Client: The target is pyridoxamine 5'-phosphate oxidase from Candidatus Methanoplasma termitum.

Target sequence: MYEQVKKMERFMEILNANRVMNLATSSNDKPRSSIMEYVMIGDSMFFGTDPGSIKGNNLAKNPKLSLTVGGMPAYLALDGKATEAGKKDAEAYNKVLLERHPEFKQFIESGMMKLKVFKVVIDTVYLTEGHGPAKVIKVGK

Starting binder: MSEDERVTRDEAREVAERFAEQNDVTPRLFELFVAFARAVVPEDEGEYTASELTQLLRDLDSVL

In silico complex, binder last:
């Protein structure tokens, strides 16, 4: 229990200290790797993508994903799935996105940037620090 | 063009076209990258180097 709490704190620390992930999606046995920004809203991880992109099409057919955040000496790998964000969470995502990238505003408002916002539903986290084996955190079922 | 020199609007278009071709994007996203690059570079004055503009394009790509 106490070690699980410390792993959760470290996992959240890495998520809150970063803005970029490497995201893996797939459909029909065809994987796709992408570099994606993400946003933390509370304790939940969100990202947006163009629904017409390869990763957008993959997630429409198969919600399963894997991702990594961070890099040596410490990073996490995460298995989970994407679920479409509710309206309030999507609005909060867009607000943070525009705070980071005010230059995107006119393209979002005009509809040239078409973003579907996803919440990451975490199943398992693998935390790597230094040389030792990854520490495993089961979050979902 | 030199990575350290500030780009004109025409040069910004070329940077965005090269970026979009290297990333095998859809025609609609290609138009977005080009429109974006032209919008962030002032018409009469270069604000960004090619390297800085490429980073802005990577930031855009990372949310698409």
């Amino acid at each position: 229990m106490y070690e699980q709490v410390k792993k959760m704190e470290r996992f959240m620390e890495i998520l809150n200290a970063n803005r970029v992930m490497n995201l893996a999606t797939s459909s029909n046995d065809k994987p796709r790797s992408s570099i994606m920004e993400y946003v933390m809203i509370g304790d939940s991880m969100f990202f947006g993508t163009d629904p017409g992109s390869i990763k957008g099409n993959n997630l429409a057919k198969n919600p399963k994903l894997s991702l990594t955040v961070g890099g040596m000496p410490a990073y996490l790998a995460l298995d989970g799935k994407a679920t479409e964000a509710g309206k309030k969470d999507a609005e909060a995502y867009n607000k943070v996105l525009l705070e980071r990238h005010p230059e995107f505003k006119q393209f979002i408002e005009s509809g040239m940037m078409k973003l579907k916002v996803f919440k990451v539903v975490i199943d398992t986290v693998y935390l790597t620090e230094g040389h030792g084996p990854a520490k495993v955190i089961k979050v979902g079922k | 063009m030199s990575e350290d020199e500030r780009v004109t609007r025409d040069e910004a278009r070329e940077v965005a076209e090269r970026f979009a071709e290297q990333n095998d994007v859809t025609p609609r996203l290609f138009e977005l990258f080009v429109a974006f690059a032209r919008a962030v570079v002032p018409e009469d004055e270069g604000e960004y180097t090619a390297s800085e503009l490429t980073q802005l394009l990577r930031d855009l790509d990372s949310v698409l």

Consultant: Every structure and outcome discussed here is a computed prediction, not a measurement.

Client: The first design has L to I at position 60 and L to F at position 64. The binder's L60 rests against the target's F104 and M113, while the backbone of L64 hydrogen-bonds to target residues T49, D50 and K55.

Consultant: Predicted binding is weaker. I60 keeps both partners, and F64 adds contact with F104, M113 and L115, but the binder's L32 loses the target's F107. The ring may be displacing useful packing.

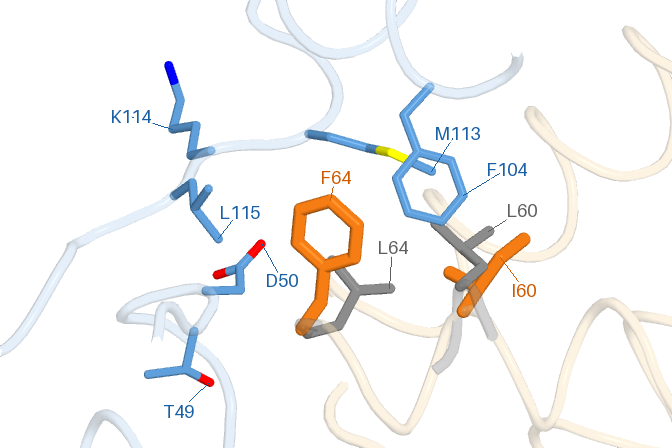
L to I at position 60 and L to F at position 64 near target F104, M113 and L115, with old side chains gray, new ones orange and target residues blue. Throughout, dashed lines are the polar contacts of just the one model drawn; the text follows the consensus of the predictions, so the two can differ.

Client: What about F to W at position 36 and V to T at position 63? F36 lies against the target's E103, F104 and F107, and V63 against its E37, L97 and F104.

Consultant: The modelled interface deteriorates. T63 keeps valine's partners, whereas W36 holds only F107. The larger ring probably fits poorly, though neither mutation is tested alone.

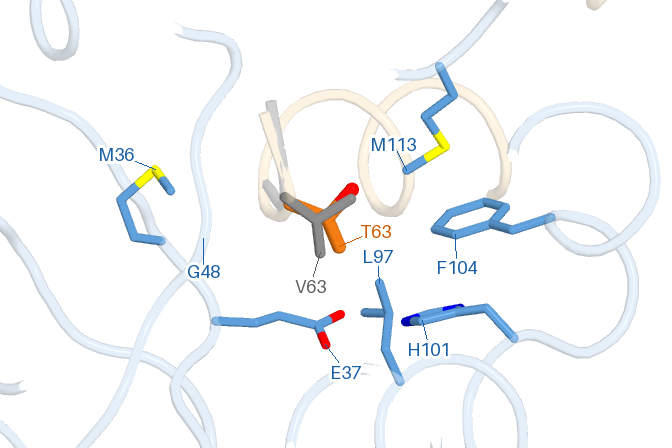
V to T at position 63, with target E37, L97 and F104.

Client: Take L to K at position 60, V to M at position 63 and L to E at position 64. All three original residues lie near the target's F104 or its D50 loop.

Consultant: Computed binding drops sharply, with no reliable placement of the binder. Putting charges beside a largely hydrophobic patch is a plausible cause.

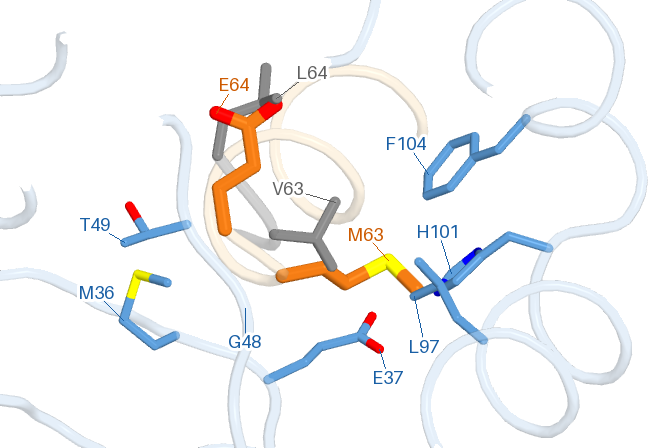
V to M at position 63 and L to E at position 64, overlaid on the template's pose near target E37, T49 and F104.

Client: Next come E to D at position 31, F to T at position 36 and L to F at position 60. E31 only grazes the target's M112; F36 and L60 share its F104.

Consultant: The modelled interaction gets weaker. D31 has no lasting contact, T36 reaches only F107, and F60 trades M113 for F107. The binder's L32 also loses F107 and M113. New polar contacts with the target's R32 and G52 apparently cannot repay the lost hydrophobic packing.

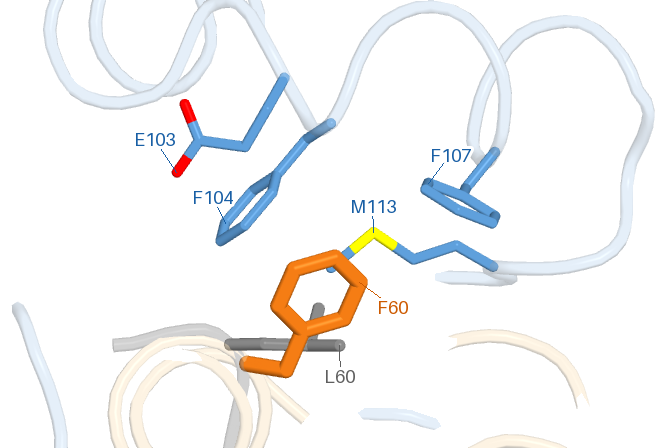
L to F at position 60, with target F104, F107 and M113.

Client: And V to I at position 34, E to K at position 43 and S to L at position 62? Only S62 engages the target, through a backbone hydrogen bond with E37.

Consultant: This is predicted to be beneficial, and it becomes the template. L62 keeps that bond and adds side-chain contact with the target's I35 and E37. The binder's T26 gains G52, S53 and I54, although L32 and F36 lose some packing. I34 and K43 make no contact, so leucine covering a strand is the likeliest explanation, but it is not isolated.

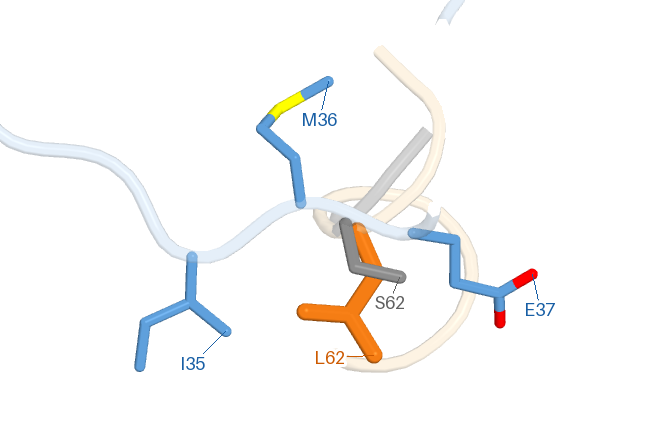
S to L at position 62, with target I35, M36 and E37.

Client: On that template, consider D to A at position 59 and V to T at position 63. D59 sits near the target's like-charged E103; V63 still meets E37, L97 and F104.

Consultant: Computed binding goes down. A59 only brushes H101 and F104, and T63 exchanges E37 for L115. The binder's T26 loses its hold on target residues 52 to 54, which may outweigh any relief from repulsion.

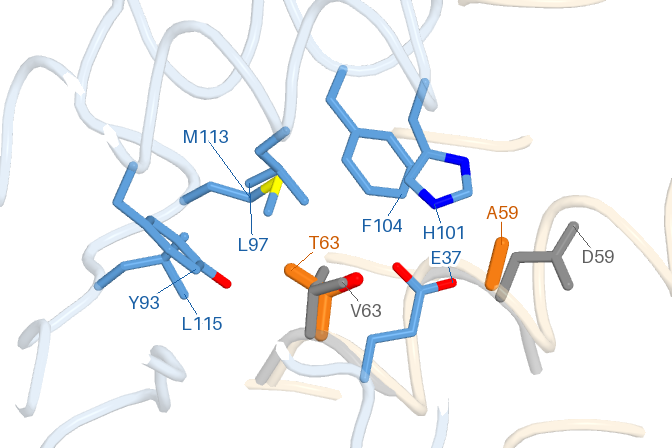
D to A at position 59 and V to T at position 63, with target H101, F104 and L115.

Client: How about N to L at position 23, F to L at position 36 and D to M at position 61? N23 has a backbone hydrogen bond to the target's R32, F36 contacts F104 and F107, and D61 skims I35 and M36.

Consultant: The combination is predicted to be deleterious. L23 and M61 make no stable contacts, L36 loses F104, and the binder's T26 again lets go. Leucine seems a poor substitute for a ring spanning two target phenylalanines.

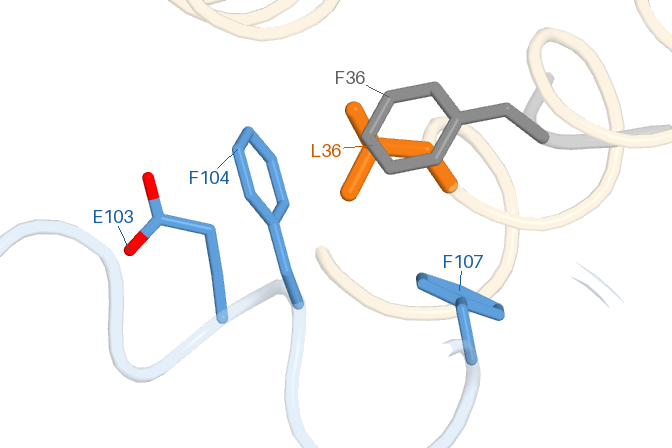
F to L at position 36, with target E103, F104 and F107.

Client: Suppose we take N to R at position 23, L to F at position 32 and L to K at position 64. N23 bonds to the target's R32, L32 lies against D50, and L64 now touches M113 alongside its backbone bonds.

Consultant: Predicted binding is much weaker, and the complex has no dependable arrangement. Extra bulk at 32 or charge at 64 could be responsible, but there are no trustworthy contacts to check.

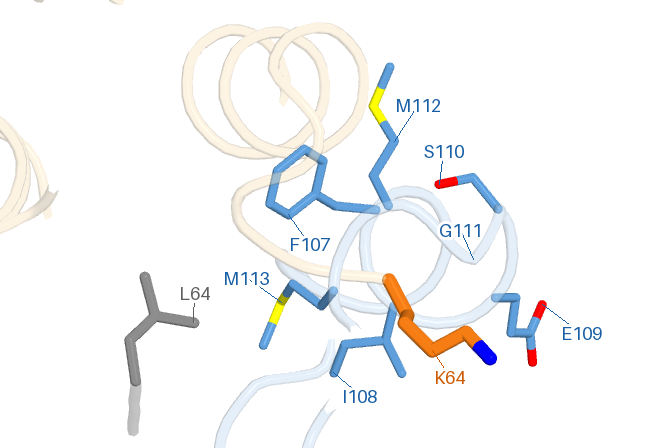
L to K at position 64, overlaid on the template's pose near target F107, M112 and M113.

Client: Now L to V at position 32, L to K at position 56 and V to F at position 63. L32 meets the target's D50, L56 just reaches E103 and F104, and V63 sits among E37, L97 and F104.

Consultant: The modelled interface deteriorates greatly. K56 forms a salt bridge with E103 and F63 adds H101, M113 and L115, yet V32 merely grazes M112, and the binder's T26 and R28 lose contacts around the D50 loop. The large ring may shift the binder despite its added contacts.

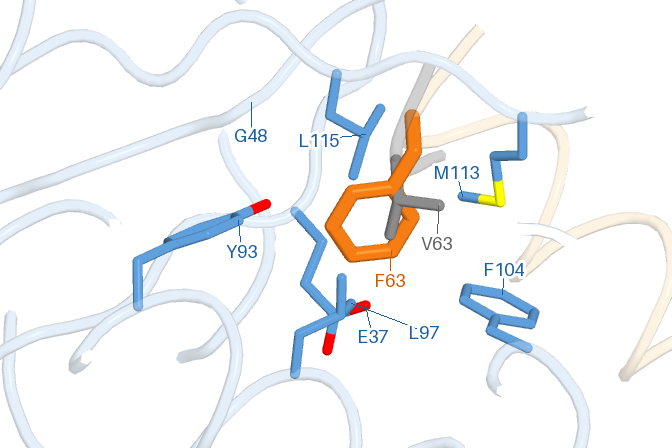
V to F at position 63, with target L97, F104, M113 and L115.

Client: What of L to Q at position 29, L to H at position 56 and L to R at position 62? L29 covers the target's D50 and S53, L56 skims E103 and F104, and L62 rests on I35 and E37.

Consultant: Computed binding falls. H56 hydrogen-bonds to E103, but Q29 hardly reaches its partners, and R62 keeps I35 and the backbone bond while losing packing against E37. With the binder's T26 detached too, a looser grip on the D50 loop may be the cost.

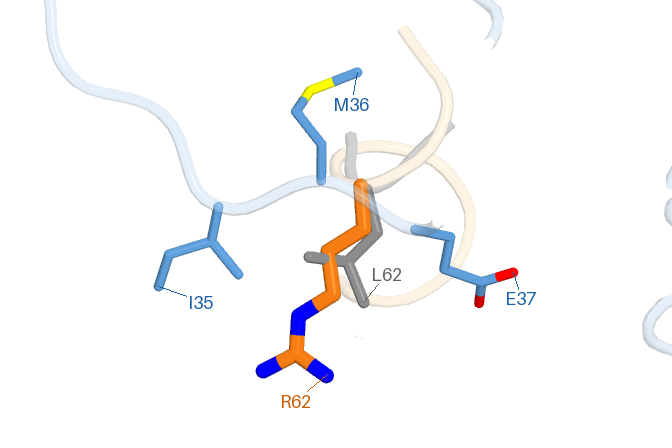
L to R at position 62, with target I35, M36 and E37.

Client: Another design has D to S at position 24, F to H at position 36 and L to K at position 56. D24 forms a salt bridge with the target's R32, while F36 and, faintly, L56 contact F104.

Consultant: Predicted binding is weaker. The bridge disappears, and this time K56 finds no steady partner. H36 retains F104 and F107, though its more polar ring probably suits them less well.

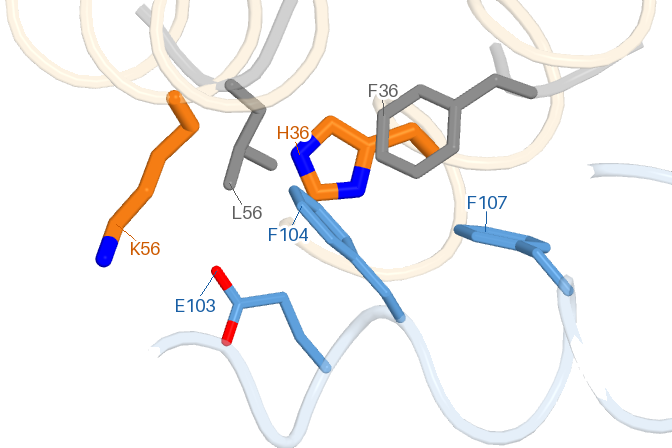
F to H at position 36 and L to K at position 56, with target E103, F104 and F107.

Client: Consider L to Y at position 32, L to F at position 62 and L to F at position 64. These leucines touch the target's D50, its I35 and E37, and its M113, respectively.

Consultant: The modelled interaction gets far weaker, leaving no credible bound pose. The aromatic rings together may overcrowd the interface.

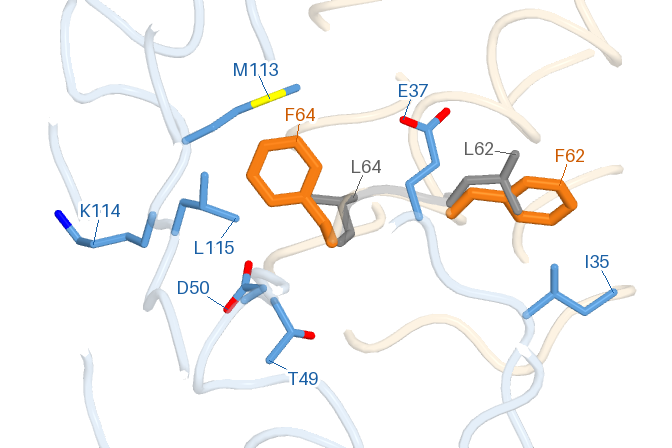
L to F at positions 62 and 64, with target I35, E37, D50 and M113.

Client: And D to Y at position 24 with D to L at position 61? D24 pairs with the target's R32, and D61 lightly touches I35 and M36.

Consultant: The pair is predicted to be deleterious. Y24 only brushes R32, and L61 only I35. The binder's T26 and R28 also lose hydrogen bonds. Giving up a salt bridge without gaining real packing is a likely reason.

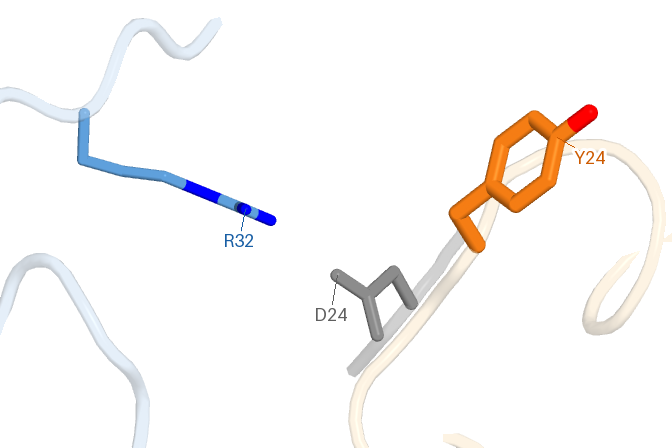
D to Y at position 24, with target R32.

Client: Next are T to E at position 26, L to R at position 56 and V to T at position 63. T26 holds the target's G52, S53 and I54, L56 grazes E103 and F104, and V63 meets E37, L97 and F104.

Consultant: Computed binding goes up, making this the template. R56 forms a salt bridge with E103, T63 trades E37 for M113 and L115, and E26 keeps only faint contact. The binder's L32 regains F107 and M113, while R28 moves its hydrogen bond from M112 to G52. Threonine at 63 and an E103 bridge each appear in weaker designs too, so the benefit seems to depend on the combination.

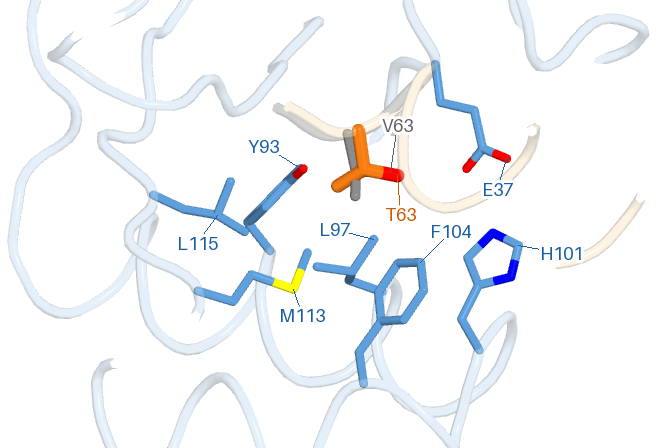
V to T at position 63, with target L97, F104, M113 and L115.

Client: From there, take L to I at position 32, L to Q at position 62 and T to V at position 63. L32 contacts the target's F107, M112 and M113, L62 its I35 and E37, and T63 its L97, F104, M113 and L115.

Consultant: The modelled interface deteriorates. Q62 preserves leucine's contacts, but I32 only skims D50 and M112, and V63 gives up M113 and L115 for E37. Thinner coverage around M113 probably matters.

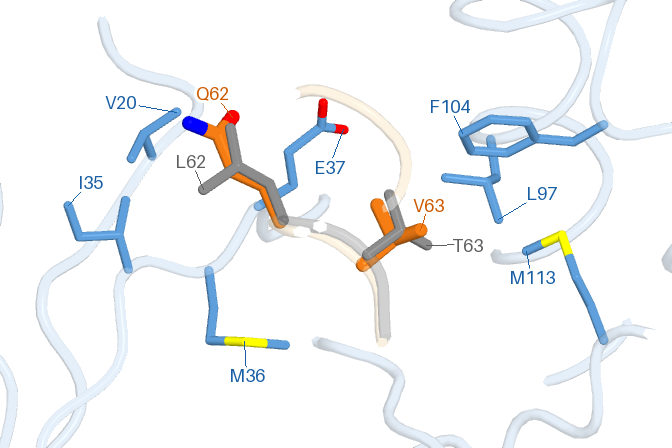
L to Q at position 62 and T to V at position 63, with target I35, E37, L97 and M113.

Client: What about E to R at position 17 and L to H at position 29? E17 has no steady contact, and L29 now scarcely reaches the target's D50.

Consultant: Predicted binding is stronger, and both mutations join the template. H29 lies against D50 and hydrogen-bonds to it, while the binder's E26 settles onto S53 and I54, bonding to the I54 backbone. Histidine plausibly suits this polar loop, though the non-contacting R17 could help indirectly.

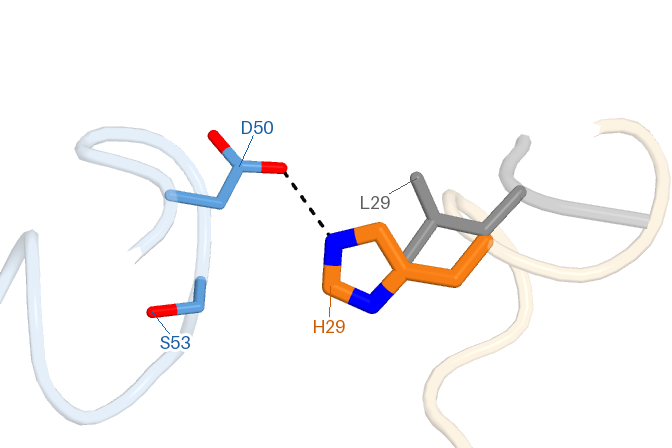
L to H at position 29, with target D50 and S53.

Client: Then R to N at position 28 and A to M at position 35? R28 forms a salt bridge with the target's D50 and a hydrogen bond to the G52 backbone; A35 touches M112.

Consultant: The modelled interaction gets weaker. M35 gains no new partner, and N28 makes only glancing contact with D50 and G52. Asparagine lacks arginine's reach and charge, which likely explains the loss.

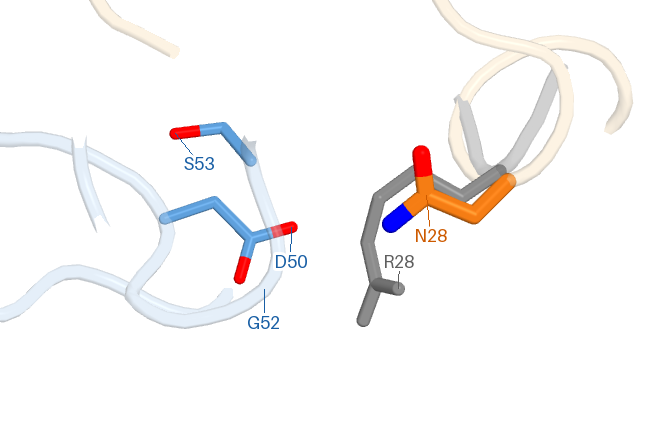
R to N at position 28, with target D50, G52 and S53.

Client: Consider E to D at position 31, L to N at position 60 and L to K at position 64. E31 brushes the target's M112, both leucines contact M113, and L60 also meets F104.

Consultant: Computed binding goes down steeply, and the binder's position becomes uncertain. Polar replacements for both leucines presumably undermine the hydrophobic center of the interface.

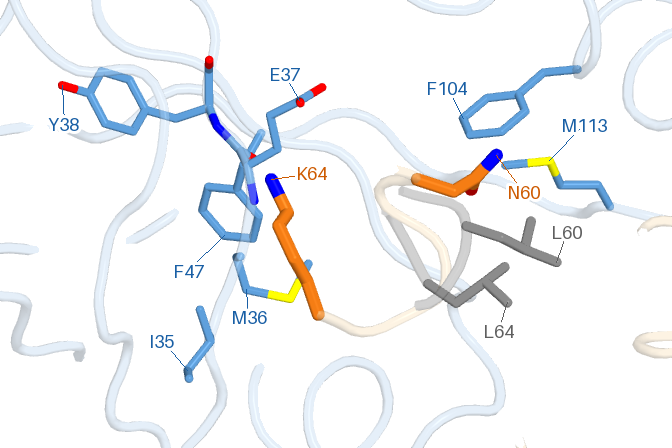
L to N at position 60 and L to K at position 64, overlaid on the template's pose near target E37, F104 and M113.

Client: And E to D at position 31, D to A at position 59 and D to H at position 61? E31 grazes the target's M112, D59 touches H101 near the like-charged E103, and D61 has no steady partner.

Consultant: This is predicted to be neutral, so the template stays. D31 still grazes M112, A59 keeps H101, and H61 remains unengaged. These positions appear tolerant, and removing the charge near E103 brings no evident gain here.

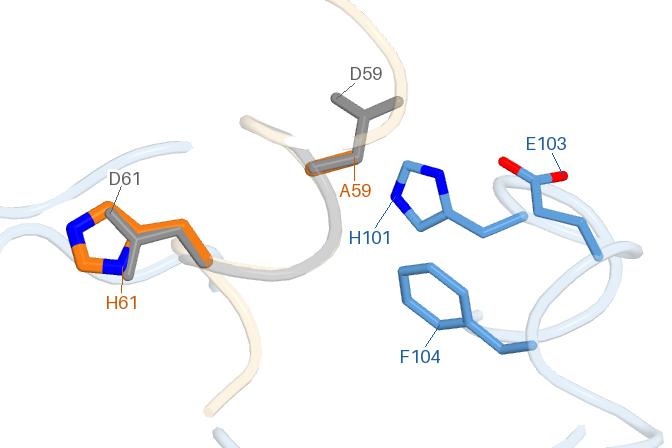
D to A at position 59 and D to H at position 61, with target H101, E103 and F104.

Client: Which design is best overall, and what does this target want?

Consultant: The best carries R17, E26, H29, I34, K43, R56, L62 and T63. Its predicted binding is far stronger than the starting binder's, with a confidently modelled interface.

Final sequence: MSEDERVTRDEAREVARRFAEQNDVEPRHFELFIAFARAVVPKDEGEYTASELTQRLRDLDLTL

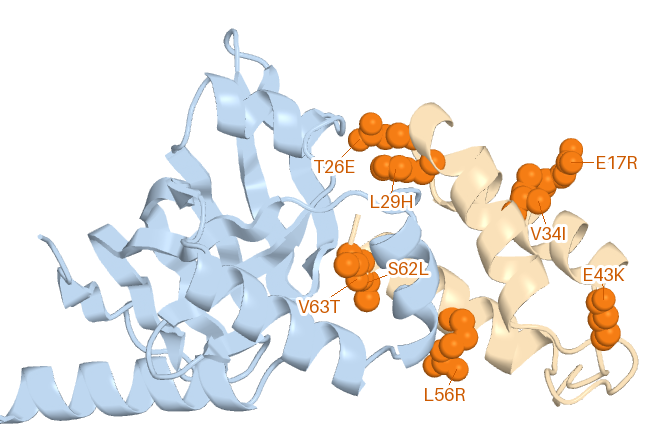
The whole final complex, with the target pale blue, the binder pale orange and side chains that differ from the start as orange spheres.

The predictions favor closely fitting hydrophobic side chains over the target's F104, F107, M112 and M113: leucine at binder positions 32, 60 and 64, and phenylalanine at 36. At the binder's tail, they favor L62 against the target's I35, a small residue at 63, with threonine in the best combination, and backbone hydrogen bonds to E37, T49, D50 and K55.

Around that center, they favor polar partners: the binder's R28 and H29 for D50, E26 for the I54 backbone, and R56 for E103, with D24 kept for its possible bridge to R32. They disfavor replacing F36, shortening R28, putting polar or charged residues at 60 or 64, and adding aromatic bulk at 32, 60 or 62 to 64. Because these mutations come in groups, each individual preference remains an inference.